Changes to an antibody Fv modelled against a YtkA-like domain-containing protein

The starting design is an antibody Fv that sits with both chains against its target, a YtkA-like domain-containing protein.

Target sequence: MDFTFIFTLSLALIGCSQNYQAQPSELSIAHINENYSQDIMITDGRVVERSFEVKTNFPSDMGVEVKPININDISAYNKLRVEGVPKYKGVYDISISMGFYGAGDDEFSKAYKFVVD

Starting design: VH: EVQLQESGPSLVKPSQTLSLTCSVTGDSITDFEWSWIRKFPGNKLEYMGYIVGERIIYYHPSLKSRISITRDTSKNQYYLQLNSVTTEDTATYYCARSQGFYWGQGTSVTVSS VL: DIVLTQSPATLSVTPGDSVSLSCRASQSVSEFLHWYQQKSHESPRLLIKYADELQSGIPSRFSGSGSGTDFTLSINSVETEDFGMYFCQQGRQNPRTFGGGTKLEIK

A model of the two together, with the target as the first chain:
């Protein structure tokens, strides 16, 4: 295989440059009836607040939510926390989605597995 | 850029199950909201439901007893099943991402004997 | 369910006219109101998201305004390619709902 071909293919992928990332890539495991706290950082763009959405398959009384760490931060929705005391064991999903200032109409989404042992 | 394309039968008999496929290119279906929307004769649009991730699913209450939305991430496809169809289910069916920010081309389905 | 009422049902205009299309919600949807255009034999196309944010690639003659229950889509100097159906959609709560549409047609 030719290294020149690999470099050419890499340059062709520049057009797929969505620089937005959610860290970490996976959430730590939670434990039923125990305090849970996991921070999520959205990088490489400032989140448009009104475009931010959280979806879960949590029971209504799950006791866990996703919120900005500091709502008064100018980049409040770039620094999120999954926190609370989960009331049910199982495997759940937490999905976040958002748009960014100055990024045209690109959207970003990340679906997390949320495990409660 | 994300693209969505519906496929499936154009004619279904009453009481049968309507099964549609949405093939997605340009992005992975592991993220984002993936929905089904239909347009009835007379230009009435109905948001049928969505899937997000593996387990976040919403169905319109009027359809909840007979609708199923599933996905196959290895094929980058998601699916609609609508059981026990009647002539009132005759519509153009669309797959869509992010509540309709991106739409497929639509597929016309007639329910008739 | 949040009901969206669009008016007028049909709007007949000459190219070059400026027009406004109304969408009214039965309860507040805050800013979570989106506008779509659908031409004959095409799928809907997003024009405006979040009441006033113009989608990339949509001409600047389109604009949106409103919050809460009353929303307007404006087209400054209608062009021949603008004729078709216009739908509003609320994304505030499930079930997400659409208005009944406004048909923009040539006079």
């Amino acid at each position: 295989m030719d290294f020149t071909f690999i470099f050419t293919l890499s340059l062709a992928l520049i057009g797929c440059s969505q620089n937005y990332q959610a860290q970490p890539s996976e959430l730590s495991i939670a434990h039923i009836n125990e305090n849970y706290s996991q921070d999520i950082m959205i990088t490489d763009g400032r989140v448009v607040e009104r475009s931010f959405e959280v979806k879960t398959n949590f029971p209504s009384d799950m006791g866990v939510e996703v919120k900005p760490i500091n709502i008064n931060d100018i980049s409040a929705y770039n620094k999120l926390r999954v926190e609370g005391v989960p009331k049910y064991k199982g495997v759940y999903d937490i999905s976040i989605s958002m748009g960014f200032y100055g990024a045209g109409d690109d959207e970003f989404s990340k679906a997390y597995k949320f495990v409660v042992d | 850029e994300v693209q969505l394309q519906e496929s499936g039968p154009s004619l279904v008999k009453p009481s049968q199950t309507l099964s549609l496929t949405c093939s997605v290119t340009g992005d992975s279906i592991t993220d984002f909201e993936w929905s089904w929307i239909r347009k009835f004769p007379g230009n009435k649009l109905e948001y049928m439901g969505y899937i997000v991730g593996e387990r976040i699913i919403y169905y319109h209450p009027s359809l909840k007893s007979r609708i199923s939305i599933t996905r196959d991430t290895s094929k980058n496809q998601y699916y609609l099943q609508l059981n026990s169809v009647t002539t009132e289910d005759t519509a153009t069916y669309y797959c869509a991402r992010s509540q309709g920010f991106y739409w497929g081309q639509g597929t016309s389905v007639t329910v008739s004997s | 369910d949040i009901v969206l009422t669009q008016s007028p049902a049909t709007l007949s205009v000459t190219p070059g006219d400026s027009v406004s299309l109304s969408c009214r919600a039965s309860q507040s949807v805050s800013e979570f109101l989106h506008w779509y255009q659908q031409k004959s034999h095409e799928s809907p196309r997003l024009l405006i998201k979040y009441a006033d944010e113009l989608q990339s690639g949509i001409p600047s003659r389109f604009s949106g305004s409103g919050s809460g229950t009353d929303f307007t889509l404006s087209i400054n100097s209608v062009e021949t390619e603008d004729f078709g159906m216009y739908f509003c959609q609320q994304g505030r709560q499930n079930p997400r709902t659409f208005g009944g549409g406004t048909k923009l047609e040539i006079k």

Every structure and effect on binding described here comes from computation, not experiment. Numbering is sequential along each chain, rather than by an antibody scheme.

The heavy chain lies across target strands bearing K55, D93 and S109, and its CDR-H3 reaches target E107. The light chain meets target R50 and S51 in a helix and D105 in a loop. Each mutant is compared with the parent sequence, meaning the best design so far.

(1) Light-chain Q55→K changes a CDR-L2 glutamine that rests against target D105. With this change, predicted affinity rises. The lysine forms a salt bridge with D105, suggesting that this acidic loop prefers a positive partner to a neutral one. The change is carried forward.

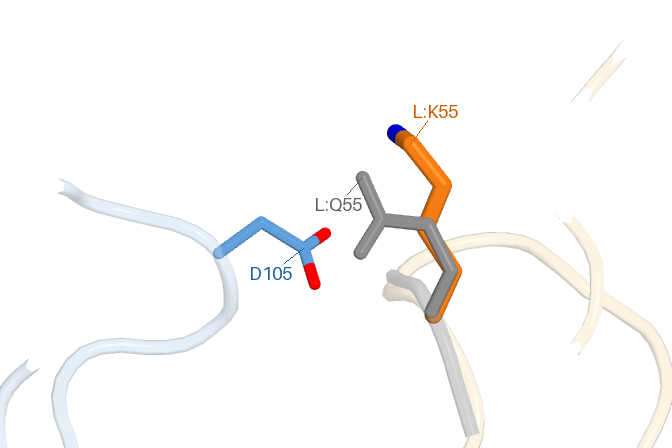
Light-chain Q55→K beside target D105, with the old side chain in gray, the new one in orange and target residues in blue. Each close-up shows one of several predicted models, with close polar atoms joined by dashes; the text goes by what most predictions agree on, which may be fewer bonds.

(2) Heavy-chain I56→N replaces a CDR-H2 isoleucine lying against target K55, T56 and D93. As a variant of the parent sequence, it is predicted to be a far weaker binder and is dropped. The mutant cannot be placed reliably on the target. Polar asparagine probably substitutes poorly for the branched, nonpolar surface covering these strands.

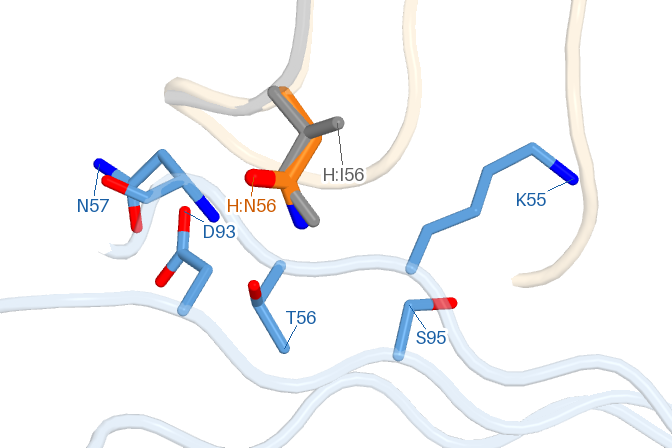
Heavy-chain I56→N, laid onto the earlier design's pose, with target K55, T56, N57, D93 and S95.

(3) Heavy-chain F32→Y adds a hydroxyl to a CDR-H1 ring that contacts target E107, F108 and S109. Predicted affinity is retained, and the parent sequence stands. Tyrosine keeps the packing and a backbone hydrogen bond to S109, and adds a bond to the E107 backbone, which may only repay the cost of displacing water.

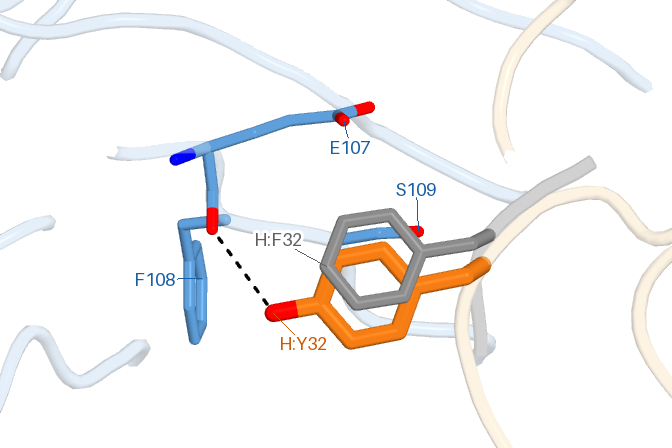
Heavy-chain F32→Y with target E107, F108 and S109.

(4) Heavy-chain Y50→R replaces a CDR-H2 tyrosine that leans on target K55. Once the binder is so modified, its computed affinity falls sharply, and the change is discarded. No dependable pose emerges. A likely cause is the exchange of aromatic packing for a positive charge beside the target lysine.

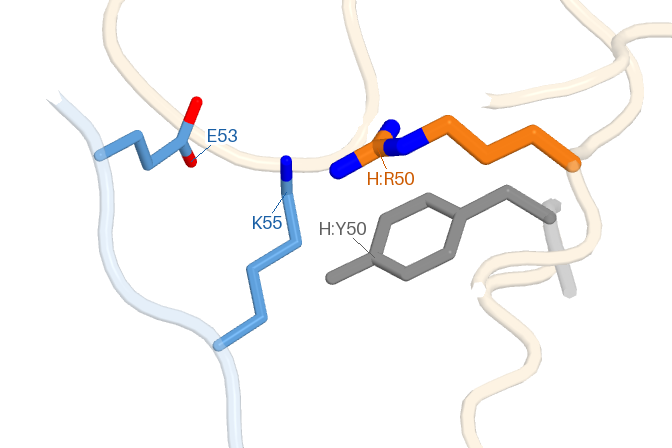
Heavy-chain Y50→R with target E53 and K55.

(5) Heavy-chain R97→N removes a CDR-H3 arginine salt-bridged to target E107. This mutant is expected to bind far more weakly than the parent sequence and is not kept. Its placement is uncertain, but asparagine, being short and neutral, presumably cannot replace the charge pair.

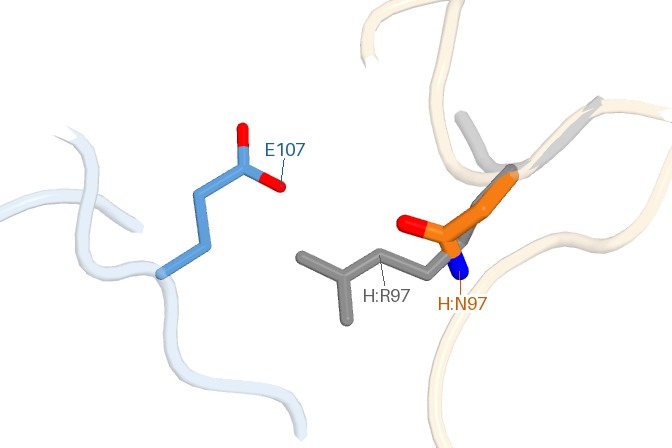
Heavy-chain R97→N, laid onto the earlier design's pose, with target E107.

(6) Light-chain E53→W replaces a CDR-L2 glutamate salt-bridged to target R50. Modelled affinity improves over the parent sequence, and the change is carried forward. Tryptophan settles against target V48 and G99. Covering this loop surface appears to outweigh losing both the R50 bridge and that between light-chain K49 and target D105.

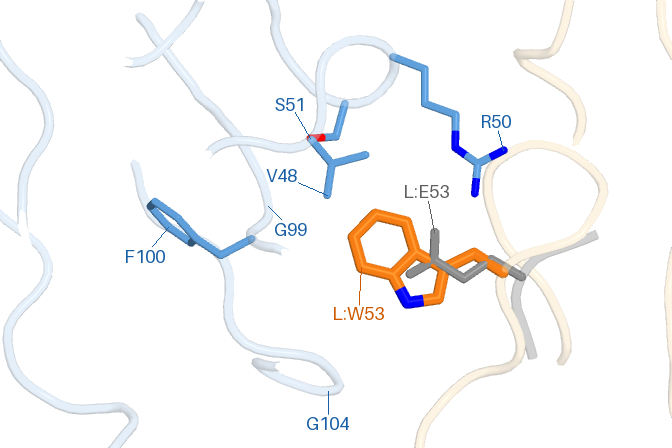
Light-chain E53→W with target V48, R50, S51, G99, F100 and G104.

(7) Heavy-chain Q99→L alters a CDR-H3 glutamine that now hydrogen-bonds to target E53. With this change, predicted affinity holds steady, and glutamine stays. Leucine makes no lasting target contact, so the hydrogen bond seems to contribute little.

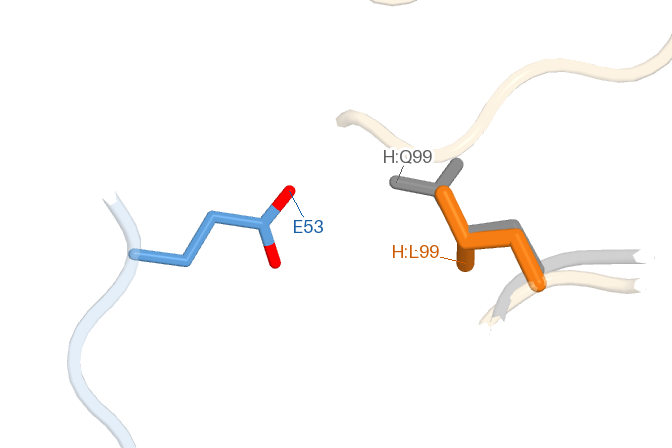
Heavy-chain Q99→L with target E53.

(8) Light-chain W53→Q replaces the tryptophan lying on target V48 and G99. The mutant is a far weaker predicted binder, so tryptophan remains. Glutamine rests against target R50 instead. It offers neither tryptophan's broad surface nor the original glutamate's charge, which plausibly explains the large loss.

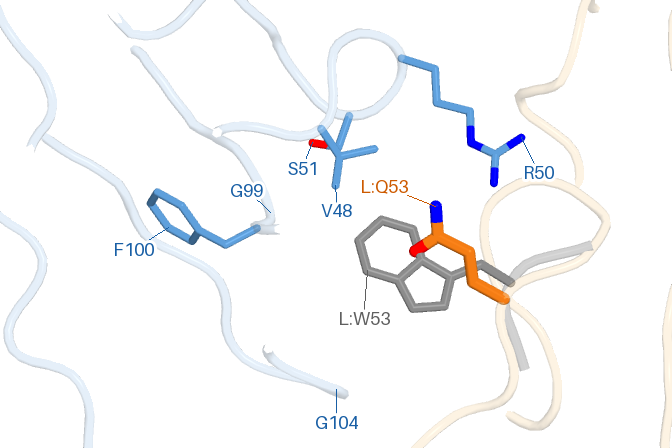
Light-chain W53→Q with target V48, R50, S51, G99, F100 and G104.

(9) Light-chain K49→H changes a framework lysine that only grazes target G104, D105 and E107. Computed affinity is diminished, and the parent sequence stands. Histidine finds no steady partner, and salt bridges disappear from heavy-chain R97 to target E107 and from light-chain K55 to target D105. The lysine may help hold this acidic loop in place.

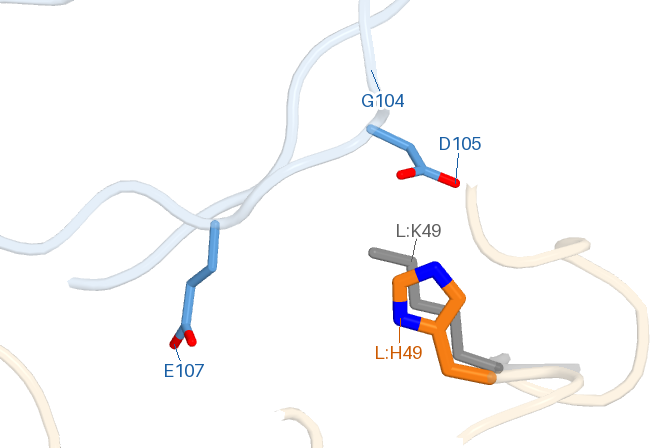
Light-chain K49→H with target G104, D105 and E107.

(10) Heavy-chain R55→G removes a CDR-H2 side chain that lies against target V91 and D93 and salt-bridges the latter. So modified, the binder loses predicted affinity, and the change is rejected. The glycine backbone bonds to target N57 instead of D93. Heavy-chain E54 gains a salt bridge with target K113, apparently too little to offset the missing arginine and lost heavy-chain D31 contacts.

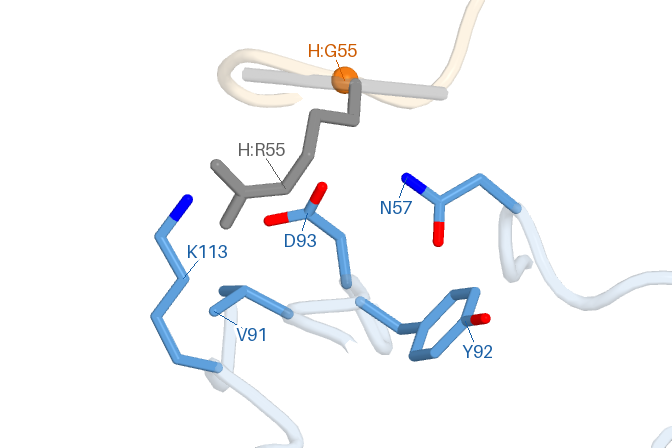
Heavy-chain R55→G with target N57, V91, Y92, D93 and K113.

(11) Light-chain E31→N neutralizes a CDR-L1 glutamate salt-bridged to target R50. This variant is modelled as a far weaker binder and is set aside. Asparagine still touches R50 but cannot pair with its charge, which probably contributes to the loss.

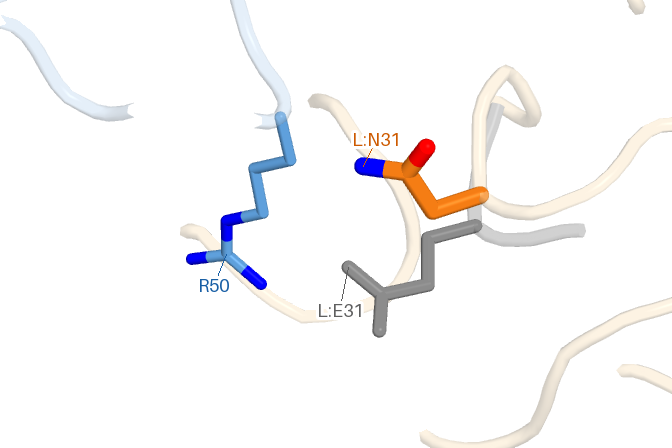
Light-chain E31→N with target R50.

(12) Light-chain F32→Q replaces a CDR-L1 ring in marginal contact with target R50. Expected affinity is retained, and the change is not adopted. Glutamine hydrogen-bonds to the R50 backbone, while light-chain E31 trades its R50 salt bridge for simple packing. The gains and loss may cancel.

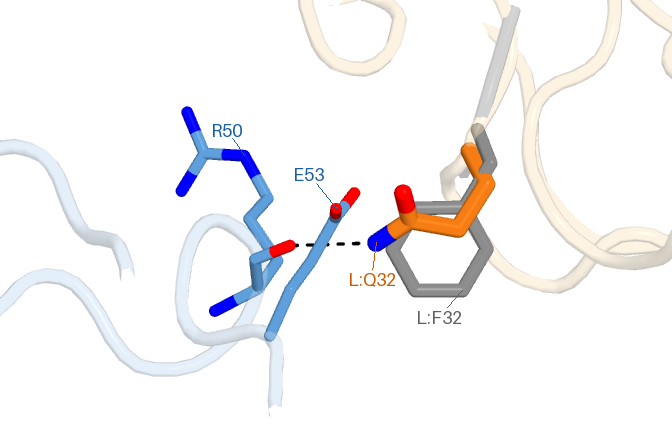
Light-chain F32→Q with target R50 and E53.

(13) Heavy-chain Y102→D changes a CDR-H3 tyrosine that brushes target D105 and E107. Predicted affinity falls with this change, so tyrosine stays. Aspartate has no stable target contact, and salt bridges are lost from heavy-chain R97 to target E107 and from light-chain E31 to target R50. Repulsion from the acidic loop may shift the binder.

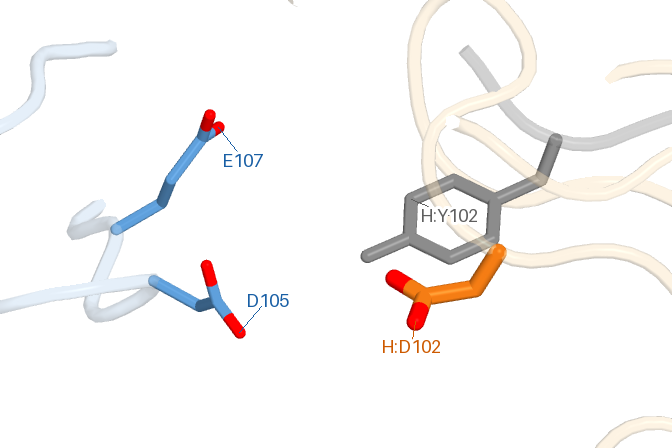
Heavy-chain Y102→D with target D105 and E107.

(14) Heavy-chain F32→S removes the ring resting on target E107, F108 and S109. The mutant is predicted to bind about as well as the parent sequence, which stands. Serine only skims S109, and heavy-chain R97 and F101 lose their contacts with target E107. The contacts do not explain this tolerance.

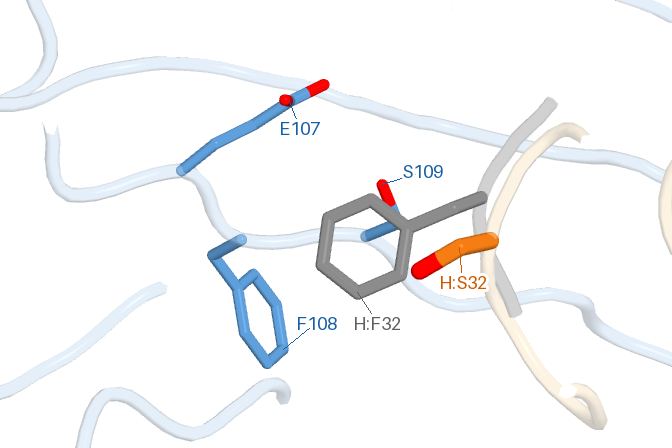
Heavy-chain F32→S with target E107, F108 and S109.

(15) Heavy-chain G53→T adds a side chain where CDR-H2 scarcely reaches target D93 and A111. Computed affinity improves, and the change is carried forward. Threonine fits against D93 and hydrogen-bonds to it. Heavy-chain R55 also reaches target N57, and light-chain S56 gains a hydrogen bond to target D105. These gains seem to outweigh the release of heavy-chain D31 from target S109, K110 and A111.

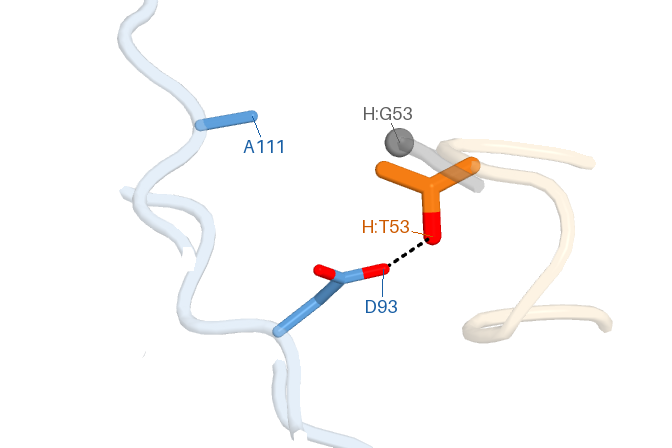
Heavy-chain G53→T with target D93 and A111.

(16) Light-chain R96→K changes a CDR-L3 arginine close to the like-charged target K55. With the binder thus modified, predicted affinity holds steady, and arginine stays. Lysine makes no persistent target contact, while light-chain F32 meets target R50 and light-chain K49 bridges to target D105. Any benefit from these contacts or from reduced repulsion appears small.

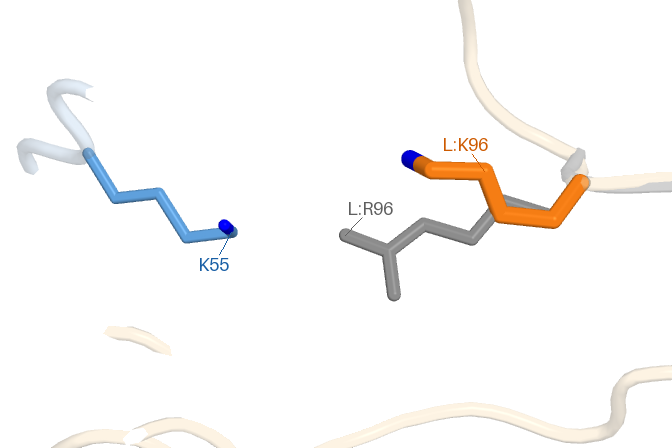
Light-chain R96→K with target K55.

(17) Heavy-chain F32→R puts a charged side chain in place of the ring on target E107, F108 and S109. The variant is modelled as an about equally effective binder, and the parent sequence stands. Arginine hydrogen-bonds to the E107 backbone, and heavy-chain D31 regains target K110 and A111. This may balance losing the ring's packing and a hydrogen bond from light-chain S56 to target D105.

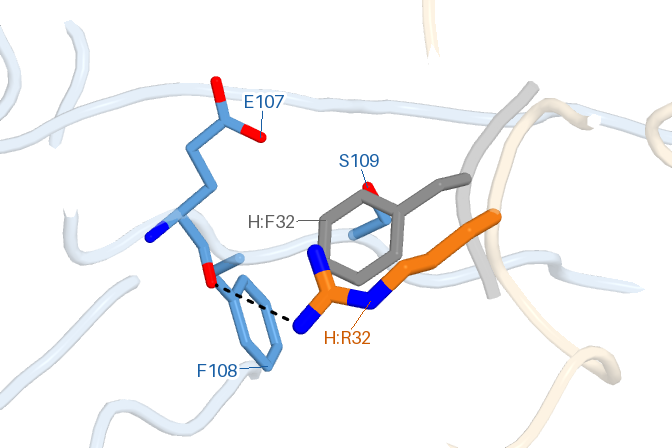
Heavy-chain F32→R with target E107, F108 and S109.

The best design overall is light-chain Q55→K + light-chain E53→W + heavy-chain G53→T. It is predicted to bind far more strongly than the starting design, with a confidently modelled interface.

Final design: VH: EVQLQESGPSLVKPSQTLSLTCSVTGDSITDFEWSWIRKFPGNKLEYMGYIVTERIIYYHPSLKSRISITRDTSKNQYYLQLNSVTTEDTATYYCARSQGFYWGQGTSVTVSS VL: DIVLTQSPATLSVTPGDSVSLSCRASQSVSEFLHWYQQKSHESPRLLIKYADWLKSGIPSRFSGSGSGTDFTLSINSVETEDFGMYFCQQGRQNPRTFGGGTKLEIK

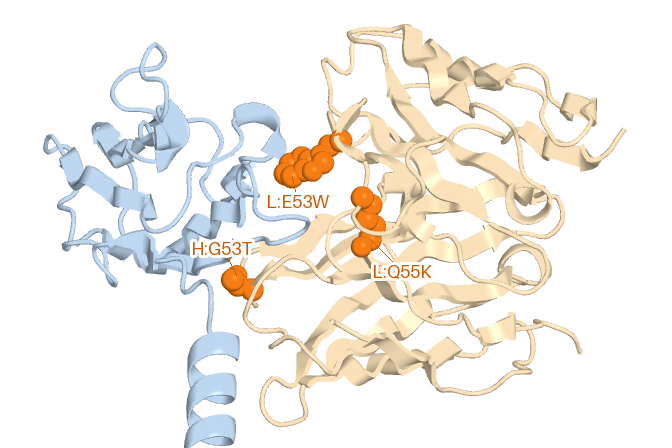
The final complex, with the target in pale blue, the binder in pale orange and side chains that differ from the start as orange spheres.

The predictions favor positive side chains facing target D105 and E107, supplied by light-chain K49 and K55 and heavy-chain R97. Around target R50 they favor an acidic partner, light-chain E31, together with a large aromatic, light-chain W53, over target V48 and G99. On the strands, they favor aromatic heavy-chain Y50 and nonpolar I56 against target K55, with hydrogen-bonding heavy-chain T53 and positive R55 at target D93.

Heavy-chain positions 32 and 99 and light-chain positions 32 and 96 tolerate the changes tried, so an added hydrogen bond alone need not raise predicted affinity. The predictions disfavor negative charge beside the acidic loop, arginine in place of the ring on target K55, and short or neutral polar replacements for the main charged and packing side chains.